The target is a PAS domain-containing protein from Fodinicurvata.

Target sequence: MTNQDSGLSLRHPQLKSLYREWVKLCGEGTFPMAADLDPRDLRPWLDHLVVIRITADGRFVYGYYNPNYAEIFDGDRVGQSLESLPEEQRRLLEAEYRQVQQERLPTSRIYTALFYGEEQSWERLVLPFFTPKGRVEKMLVGAYRLNQ

Starting minibinder sequence: MYELIVEVELDGKKITFILRLPEDMDPEEVDFTVSRFRFLVQILKFLNDEGEITAEEAIEKLRRFAKKNGVELEVR

Predicted structure:
């Protein structure tokens, strides 16, 4: 089995620090489980976090939804599936989350979107958490706007 | 022997890791070991890119992983 460079490239300093917090749980190749994470250690990033749970039938649902997003989007999305999102956004996120689930590796992406007619660049980091059998059951998703 | 070949750049040099797993290892155990190895390589690559560890330190950690898991690691 041959594998190409699976390196993770991060630009935003807050996402680099979030990744380092996740790495603390990994030891020398240990799959991190959600129970190993103290939620209080996530305080610096809470305004930029979403938690995605993977249900038994393979759906992605929101398990935590930061308060700023809840205010903007007419209430929090906890318990809702990605199907509640606009189709274009749903397809992109579902593909990225499926990739993390299948490859069992973190991913990062830089993406652009229009906000009030302004093109903005954002960076998203997806960090998996595992069952004892090594399946991804949750993902911690952080996103920050990049400077132009 | 099952073989996993991973190529990664550490300290500006391309390094090839060849992980060899016993033929009699259970396929589920092979899957877990391979996934954990790839996982550790990604972590070490990030730390190396950030200047926090050297290529030598990363290789040492991967050798320790291989020893703990009863698999062979060749570094080229």
């Amino acid at each position: 089995m041959t594998n190409q460079d699976s390196g993770l490239s991060l630009r935003h300093p807050q996402l680099k620090s979030l990744y380092r917090e996740w790495v603390k749980l990994c030891g020398e190749g240990t799959f991190p489980m959600a129970a190993d994470l103290d939620p209080r250690d996530l305080r610096p990033w809470l305004d930029h976090l979403v938690v995605i749970r993977i249900t038994a039938d393979g759906r992605f649902v929101y398990g935590y939804y930061n308060p700023n997003y809840a205010e903007i989007f007419d209430g929090d999305r906890v318990g809702q599936s990605l199907e509640s999102l606009p189709e274009e956004q749903r397809r992109l996120l579902e593909a990225e989350y499926r990739q993390v689930q299948q490859e069992r590796l973190p991913t990062s992406r830089i993406y652009t979107a229009l906000f009030y007619g302004e093109e903005q660049s954002w960076e998203r980091l997806v960090l998996p958490f595992f069952t004892p059998k090594g399946r991804v059951e949750k993902m911690l998703v952080g996103a920050y706007r990049l400077n132009q | 022997m099952y073989e996993l070949i991973v190529e990664v750049e550490l300290d500006g040099k391309k390094i090839t890791f060849i992980l060899r797993l016993p033929e009699d290892m259970d396929p589920e155990e092979v899957d877990f070991t391979v996934s954990r190895f790839r996982f550790l390589v990604q972590i070490l690559k990030f730390l190396n890119d950030e200047g926090e560890i050297t290529a030598e330190e990363a290789i040492e950690k991967l050798r320790r992983f291989a020893k703990k898991n009863g698999v062979e690691l060749e570094v080229r």

All structures and binding outcomes described here are computed predictions, not measurements.

Problem: R36M replaces an arginine in the binder's first helix with an uncharged methionine. How does this variant compare with the starting design?

Solution: Predicted binding is weaker. R36 lies against target F31 and hydrogen-bonds to the backbone of target G29. Methionine touches both, but its side chain cannot donate that bond, which probably explains the setback. Binder L40 also loses contact with target E28 and G29, and binder F46 with target K16. The starting design remains the incumbent, the best design so far.

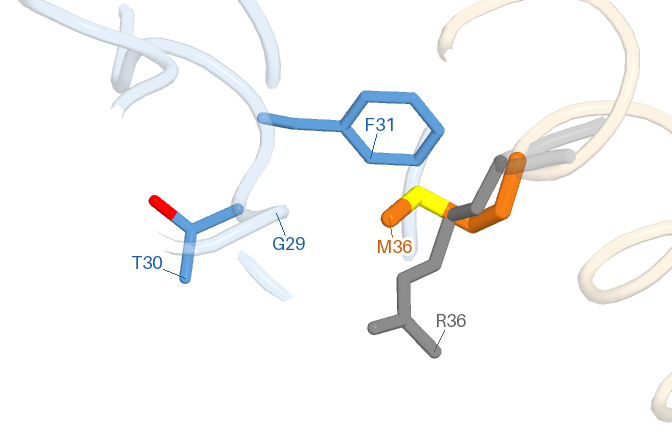
R36M is shown with the old side chain in gray, the new one in orange, and target G29, T30 and F31 in blue. Only one of the repeated predictions is pictured each time, with dashes for its possible hydrogen bonds; the description keeps to bonds found in a majority of the models.

Problem: E3D shortens an acidic side chain in the binder's first strand. What follows?

Solution: Predicted binding is about the same. Neither residue has a steady contact with the target, so there is probably little at stake here. Elsewhere, binder E7 gains a contact with target Q4, and binder K68 loses its salt bridge to target E28. The mutation is not kept.

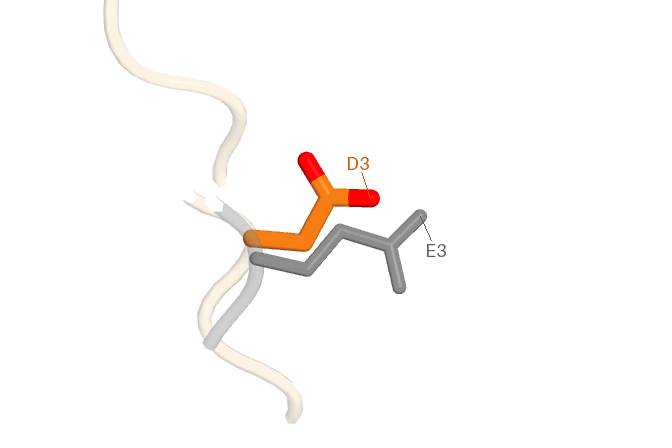
E3D is shown with no target residue near enough to draw.

Problem: F32I trades an aromatic ring in the binder's first helix for a branched aliphatic side chain. How does it fare?

Solution: Predicted binding is stronger. The phenylalanine rests only on target G134, whereas isoleucine also reaches target F31. Both side chains are hydrophobic, so the gain plausibly comes from a shape better suited to the target's ring. This variant becomes the incumbent.

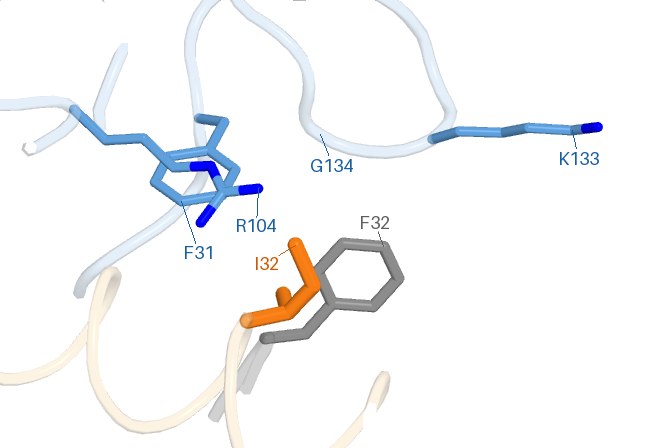
F32I is shown beside target F31, R104, K133 and G134.

Problem: K61R exchanges one positive side chain for another in the binder's second helix. What is the effect?

Solution: The variant has stronger predicted binding and takes over as the incumbent. Lysine and arginine each only graze target E28, so the contacts do not explain the gain. Arginine's broad guanidinium group can pair well with a carboxylate, but that is only a possible reason.

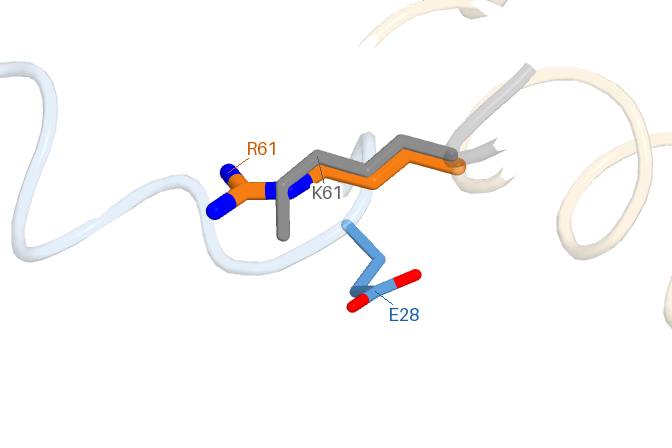
K61R is shown with target E28.

Problem: E50M puts methionine in place of a glutamate late in the binder's first helix. How does the prediction respond?

Solution: Predicted binding is far weaker. E50 lies against target K16 and forms salt bridges with both it and target R20, while methionine merely brushes the latter. Binder Q42 also loses a hydrogen bond to the backbone of target P106, and binder F46 parts from target K16. This basic patch appears to need a negative partner, and E50 stays.

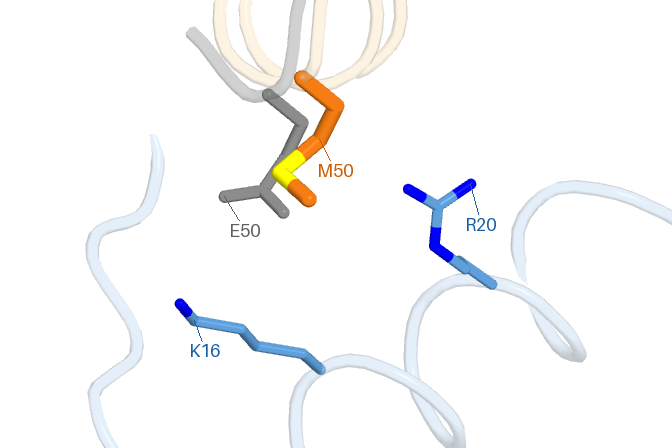
E50M is shown next to target K16 and R20.

Problem: I32Q places a polar amide at binder position 32. How does it compare with the incumbent's isoleucine?

Solution: The result is weaker predicted binding. Glutamine hydrogen-bonds to the backbone of target K133 but gives up the contact with target F31, and binder S35 no longer nestles against target R104. A hydrogen bond that competes with water may be poor compensation for a well-fitted hydrophobic contact. I32 is retained.

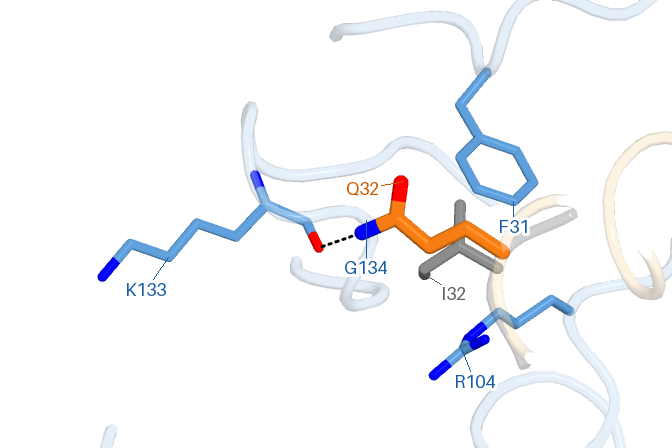
I32Q is shown among target F31, R104, K133 and G134.

Problem: L40F swaps a leucine in the binder's first helix for a larger, aromatic residue. What happens?

Solution: Predicted binding is stronger, making this variant the incumbent. Like leucine, phenylalanine lies on target E28 and G29. Glycine leaves the loop backbone accessible, and a flat ring may cover it better. Binder F65 also comes into contact with target G29, although binder Q42 loses its hydrogen bond to the backbone of target P106.

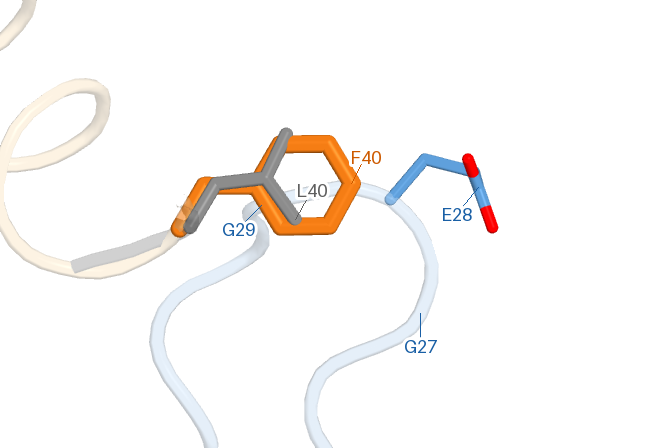
L40F is shown alongside target G27, E28 and G29.

Problem: R36M is now made in an incumbent carrying F32I/L40F/K61R. What does it do in this setting?

Solution: Here predicted binding is far weaker. Methionine keeps the contact with target F31, but the hydrogen bond to the backbone of target G29 disappears again. New contacts from binder S35 to target F31, and from binder F39 to target G29 and T30, apparently cannot make up for it. The incumbent stands.

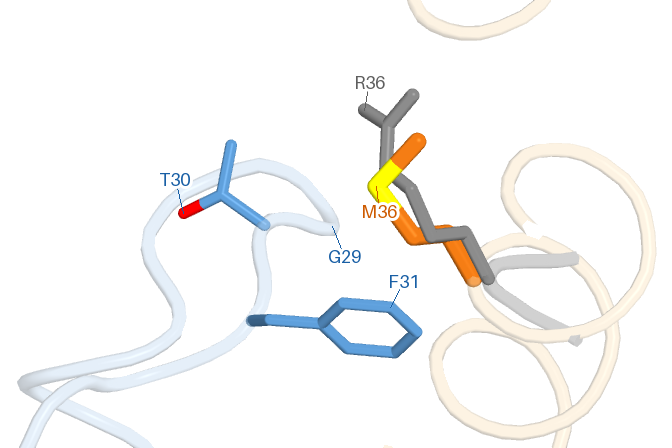
R36M is shown near target G29, T30 and F31.

Problem: E7D/R36N/R61F shortens an acid in the binder's first strand and replaces an arginine in each of two helices. How does the combination fare?

Solution: Predicted binding is far weaker, and the variant is discarded. It cannot be placed reliably on the target, so its contacts are unknown. In the incumbent, E7 only skims target Q4, R36 bonds to the backbone of target G29, and R61 now forms a salt bridge with target E28. Losing the arginines is a plausible cause, but no single mutation can be blamed.

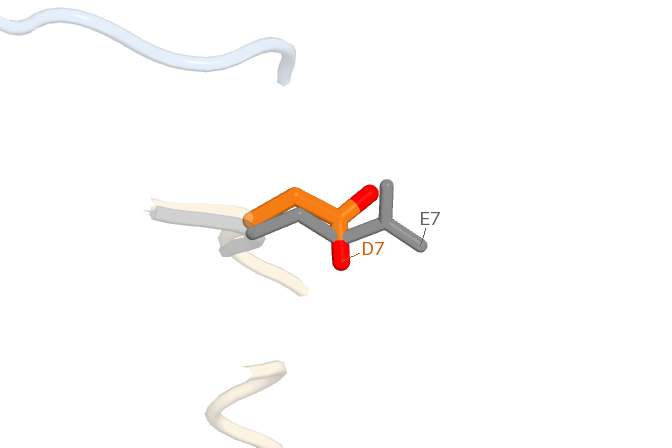
E7D is shown with no target residue within drawing range.

Problem: R36I puts a branched hydrophobic residue at binder position 36. What is the outcome?

Solution: Binding is predicted to be weaker, so R36 stays. Isoleucine touches target G29 and F31 but, like methionine, makes no hydrogen bond to the loop. Binder S35 gains a contact with target F31, while binder I32 loses target G134 and binder F39 loses target P32. Nonpolar contact alone seems an inadequate substitute for this arginine.

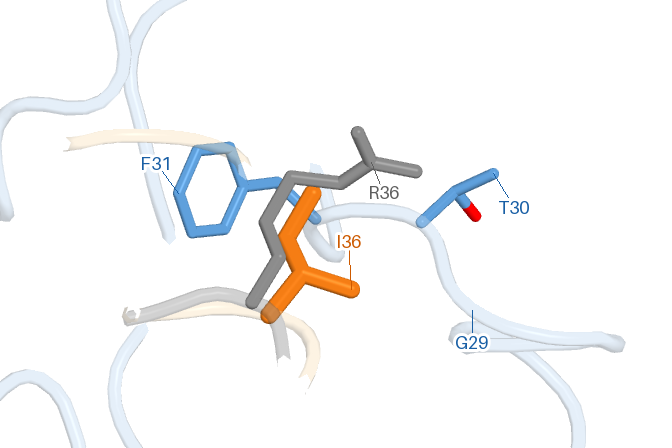
R36I is shown with target G29, T30 and F31.

Problem: V8A/S35R/F40I trims a valine in the binder's first strand and brings arginine and isoleucine into its first helix. What results?

Solution: This variant has far weaker predicted binding, with no trustworthy bound arrangement to inspect. In the incumbent, V8 has no steady target contact, S35 hydrogen-bonds to target R104, and F40 covers target E28 and G29. The new arginine might crowd and repel target R104, isoleucine might cover the loop poorly, and alanine might loosen the binder's fold. These possibilities cannot be separated, and none of the mutations is kept.

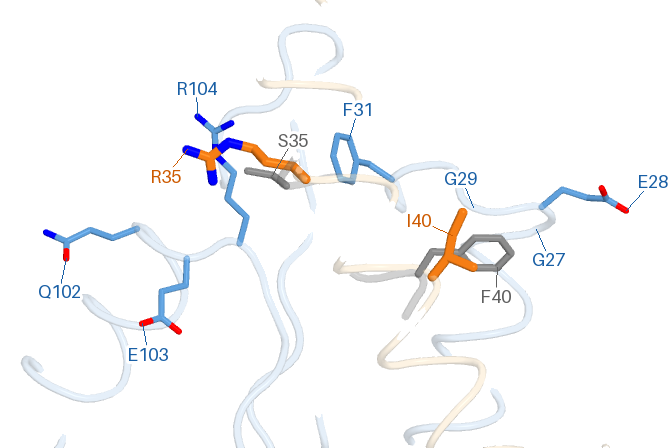
S35R and F40I are shown with target residues including E28, G29, F31 and R104.

Problem: D31S/S35A/R36I removes two charges and swaps a serine for alanine along the binder's first helix. How does it compare?

Solution: Predicted binding is weaker, and the incumbent holds. Binder S31 replaces the salt bridge to target R104 with hydrogen bonds. Binder A35 loses serine's hydrogen bond but sits against target F31 and R104. Binder I36 touches target G29, T30 and F31 without bonding to the backbone, and binder I32 leaves target G134. R36I alone gives a similar setback, so the other two mutations need not be harmful.

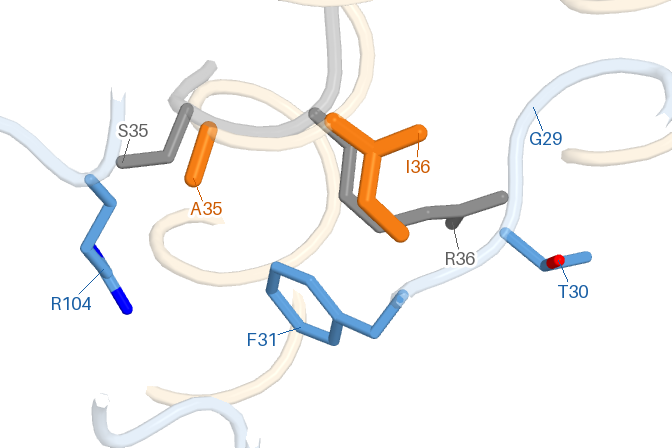
R36I and S35A are shown beside target G29, T30, F31 and R104.

Problem: F65Y adds a hydroxyl to a ring in the binder's second helix. What does that do?

Solution: Predicted binding is essentially unchanged. Either ring rests on target G29, and the hydroxyl finds no new partner on the target, which suggests that the shared ring supplies the contact. F65 remains.

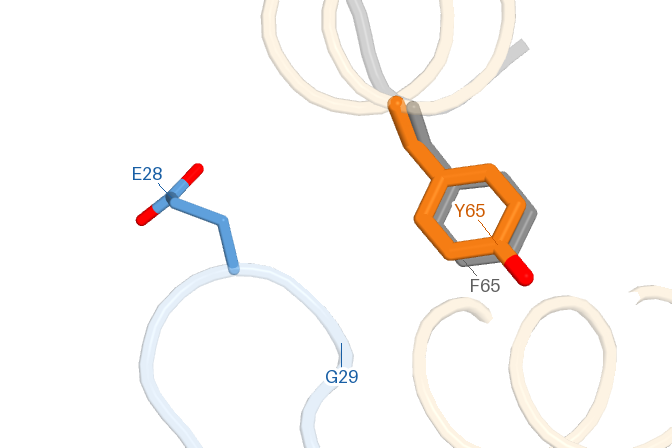
F65Y is shown near target E28 and G29.

Problem: F39I replaces a ring midway along the binder's first helix with a smaller, branched side chain. How does the variant fare?

Solution: Predicted binding stays about level. Isoleucine keeps contact with target W22, F31 and F130 but lets go of target C26 and P32. Nearby, binder I32 shifts from target G134 to K133, binder S35 meets target F31, and binder R36 settles against target G29. These adjustments may offset the losses, suggesting that this hydrophobic site does not require a ring. The incumbent is unchanged.

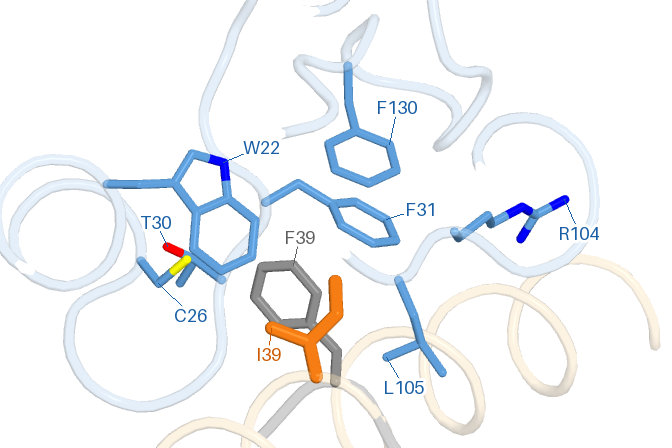
F39I is shown among target residues including W22, C26, F31 and F130.

Problem: E7K/I32F/F40L reverses a charge in the binder's first strand and restores two starting residues in its first helix. What follows?

Solution: Predicted binding is far weaker. Binder K7 only grazes target residues N3 through S6, binder F32 touches target F31 instead of G134, and binder L40 holds target E28 but not G29. Binder F39 gains target L105, yet binder R61 loses its salt bridge to target E28 and binder F65 loses target G29. Undoing two earlier gains probably contributes, though the role of E7K is not isolated. The variant is dropped.

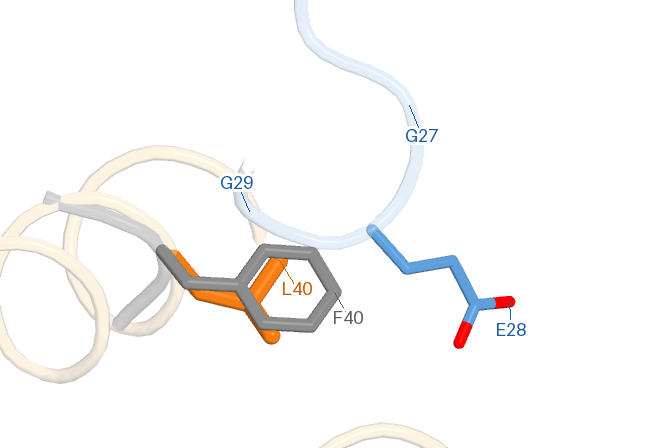
F40L is shown next to target G27, E28 and G29.

Problem: E7N/S35A/F39M neutralizes an acid in the binder's first strand and puts alanine and methionine in its first helix. What is the result?

Solution: Predicted binding is stronger, and all three mutations join the incumbent. Binder N7 only brushes target D5. Binder A35 gives up the hydrogen bond to target R104 while lying against it and target F31. Binder M39 keeps target W22, C26 and F31, exchanging target P32 and F130 for G29 and T30, and binder I32 loses target G134. Flexible methionine and compact alanine may fit the loop well together, but the credit cannot be divided among the three mutations.

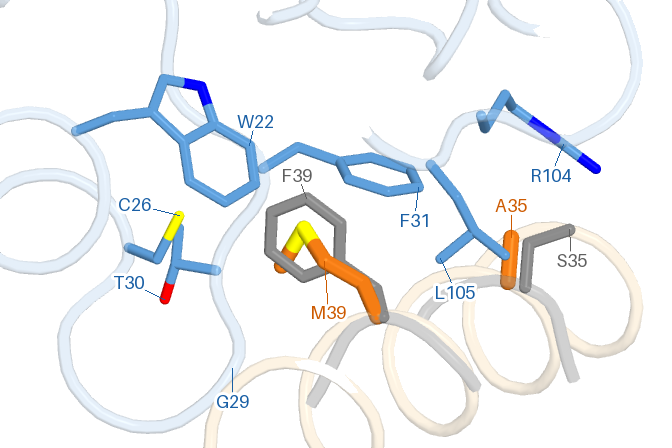
F39M and S35A are shown with target residues including W22, C26, G29, T30, F31 and R104.

This last variant is the best overall. It carries E7N/F32I/S35A/F39M/L40F/K61R, its interface is modelled with confidence, and its predicted binding is far stronger than that of the starting design.

Final sequence: MYELIVNVELDGKKITFILRLPEDMDPEEVDITVARFRMFVQILKFLNDEGEITAEEAIERLRRFAKKNGVELEVR

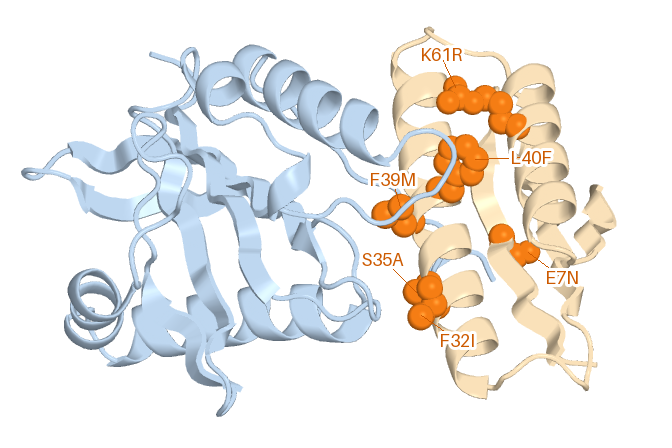
The whole final complex is shown with the target in pale blue, the binder in pale orange, and side chains that differ from the start as orange spheres.

The predictions favor a binder whose first helix presents a hydrophobic face to this target. That means isoleucine at binder position 32 against target F31, a nonpolar residue at 39 against target W22 and F31, and phenylalanine at 40 over target E28 and G29, supported by a ring at binder position 65. Binder I43 and F46, never varied here, extend that face along the target helix bearing Y19, W22 and V23. A small residue, serine or alanine, fits binder position 35.

Around this face, the predictions favor matched polar partners: binder R36 for the backbone of target G29, binder E50 for target K16 and R20, and binder R61 for target E28. The final model adds salt bridges from binder D31, E52 and R64 to target R104, R20 and E28 respectively, though none is tested alone. The changes to avoid are nonpolar replacements for binder R36 or E50, glutamine at 32, and a return to the starting residues at 32 and 40. Arginine at binder position 35 is also suspect, although it appears only alongside other mutations.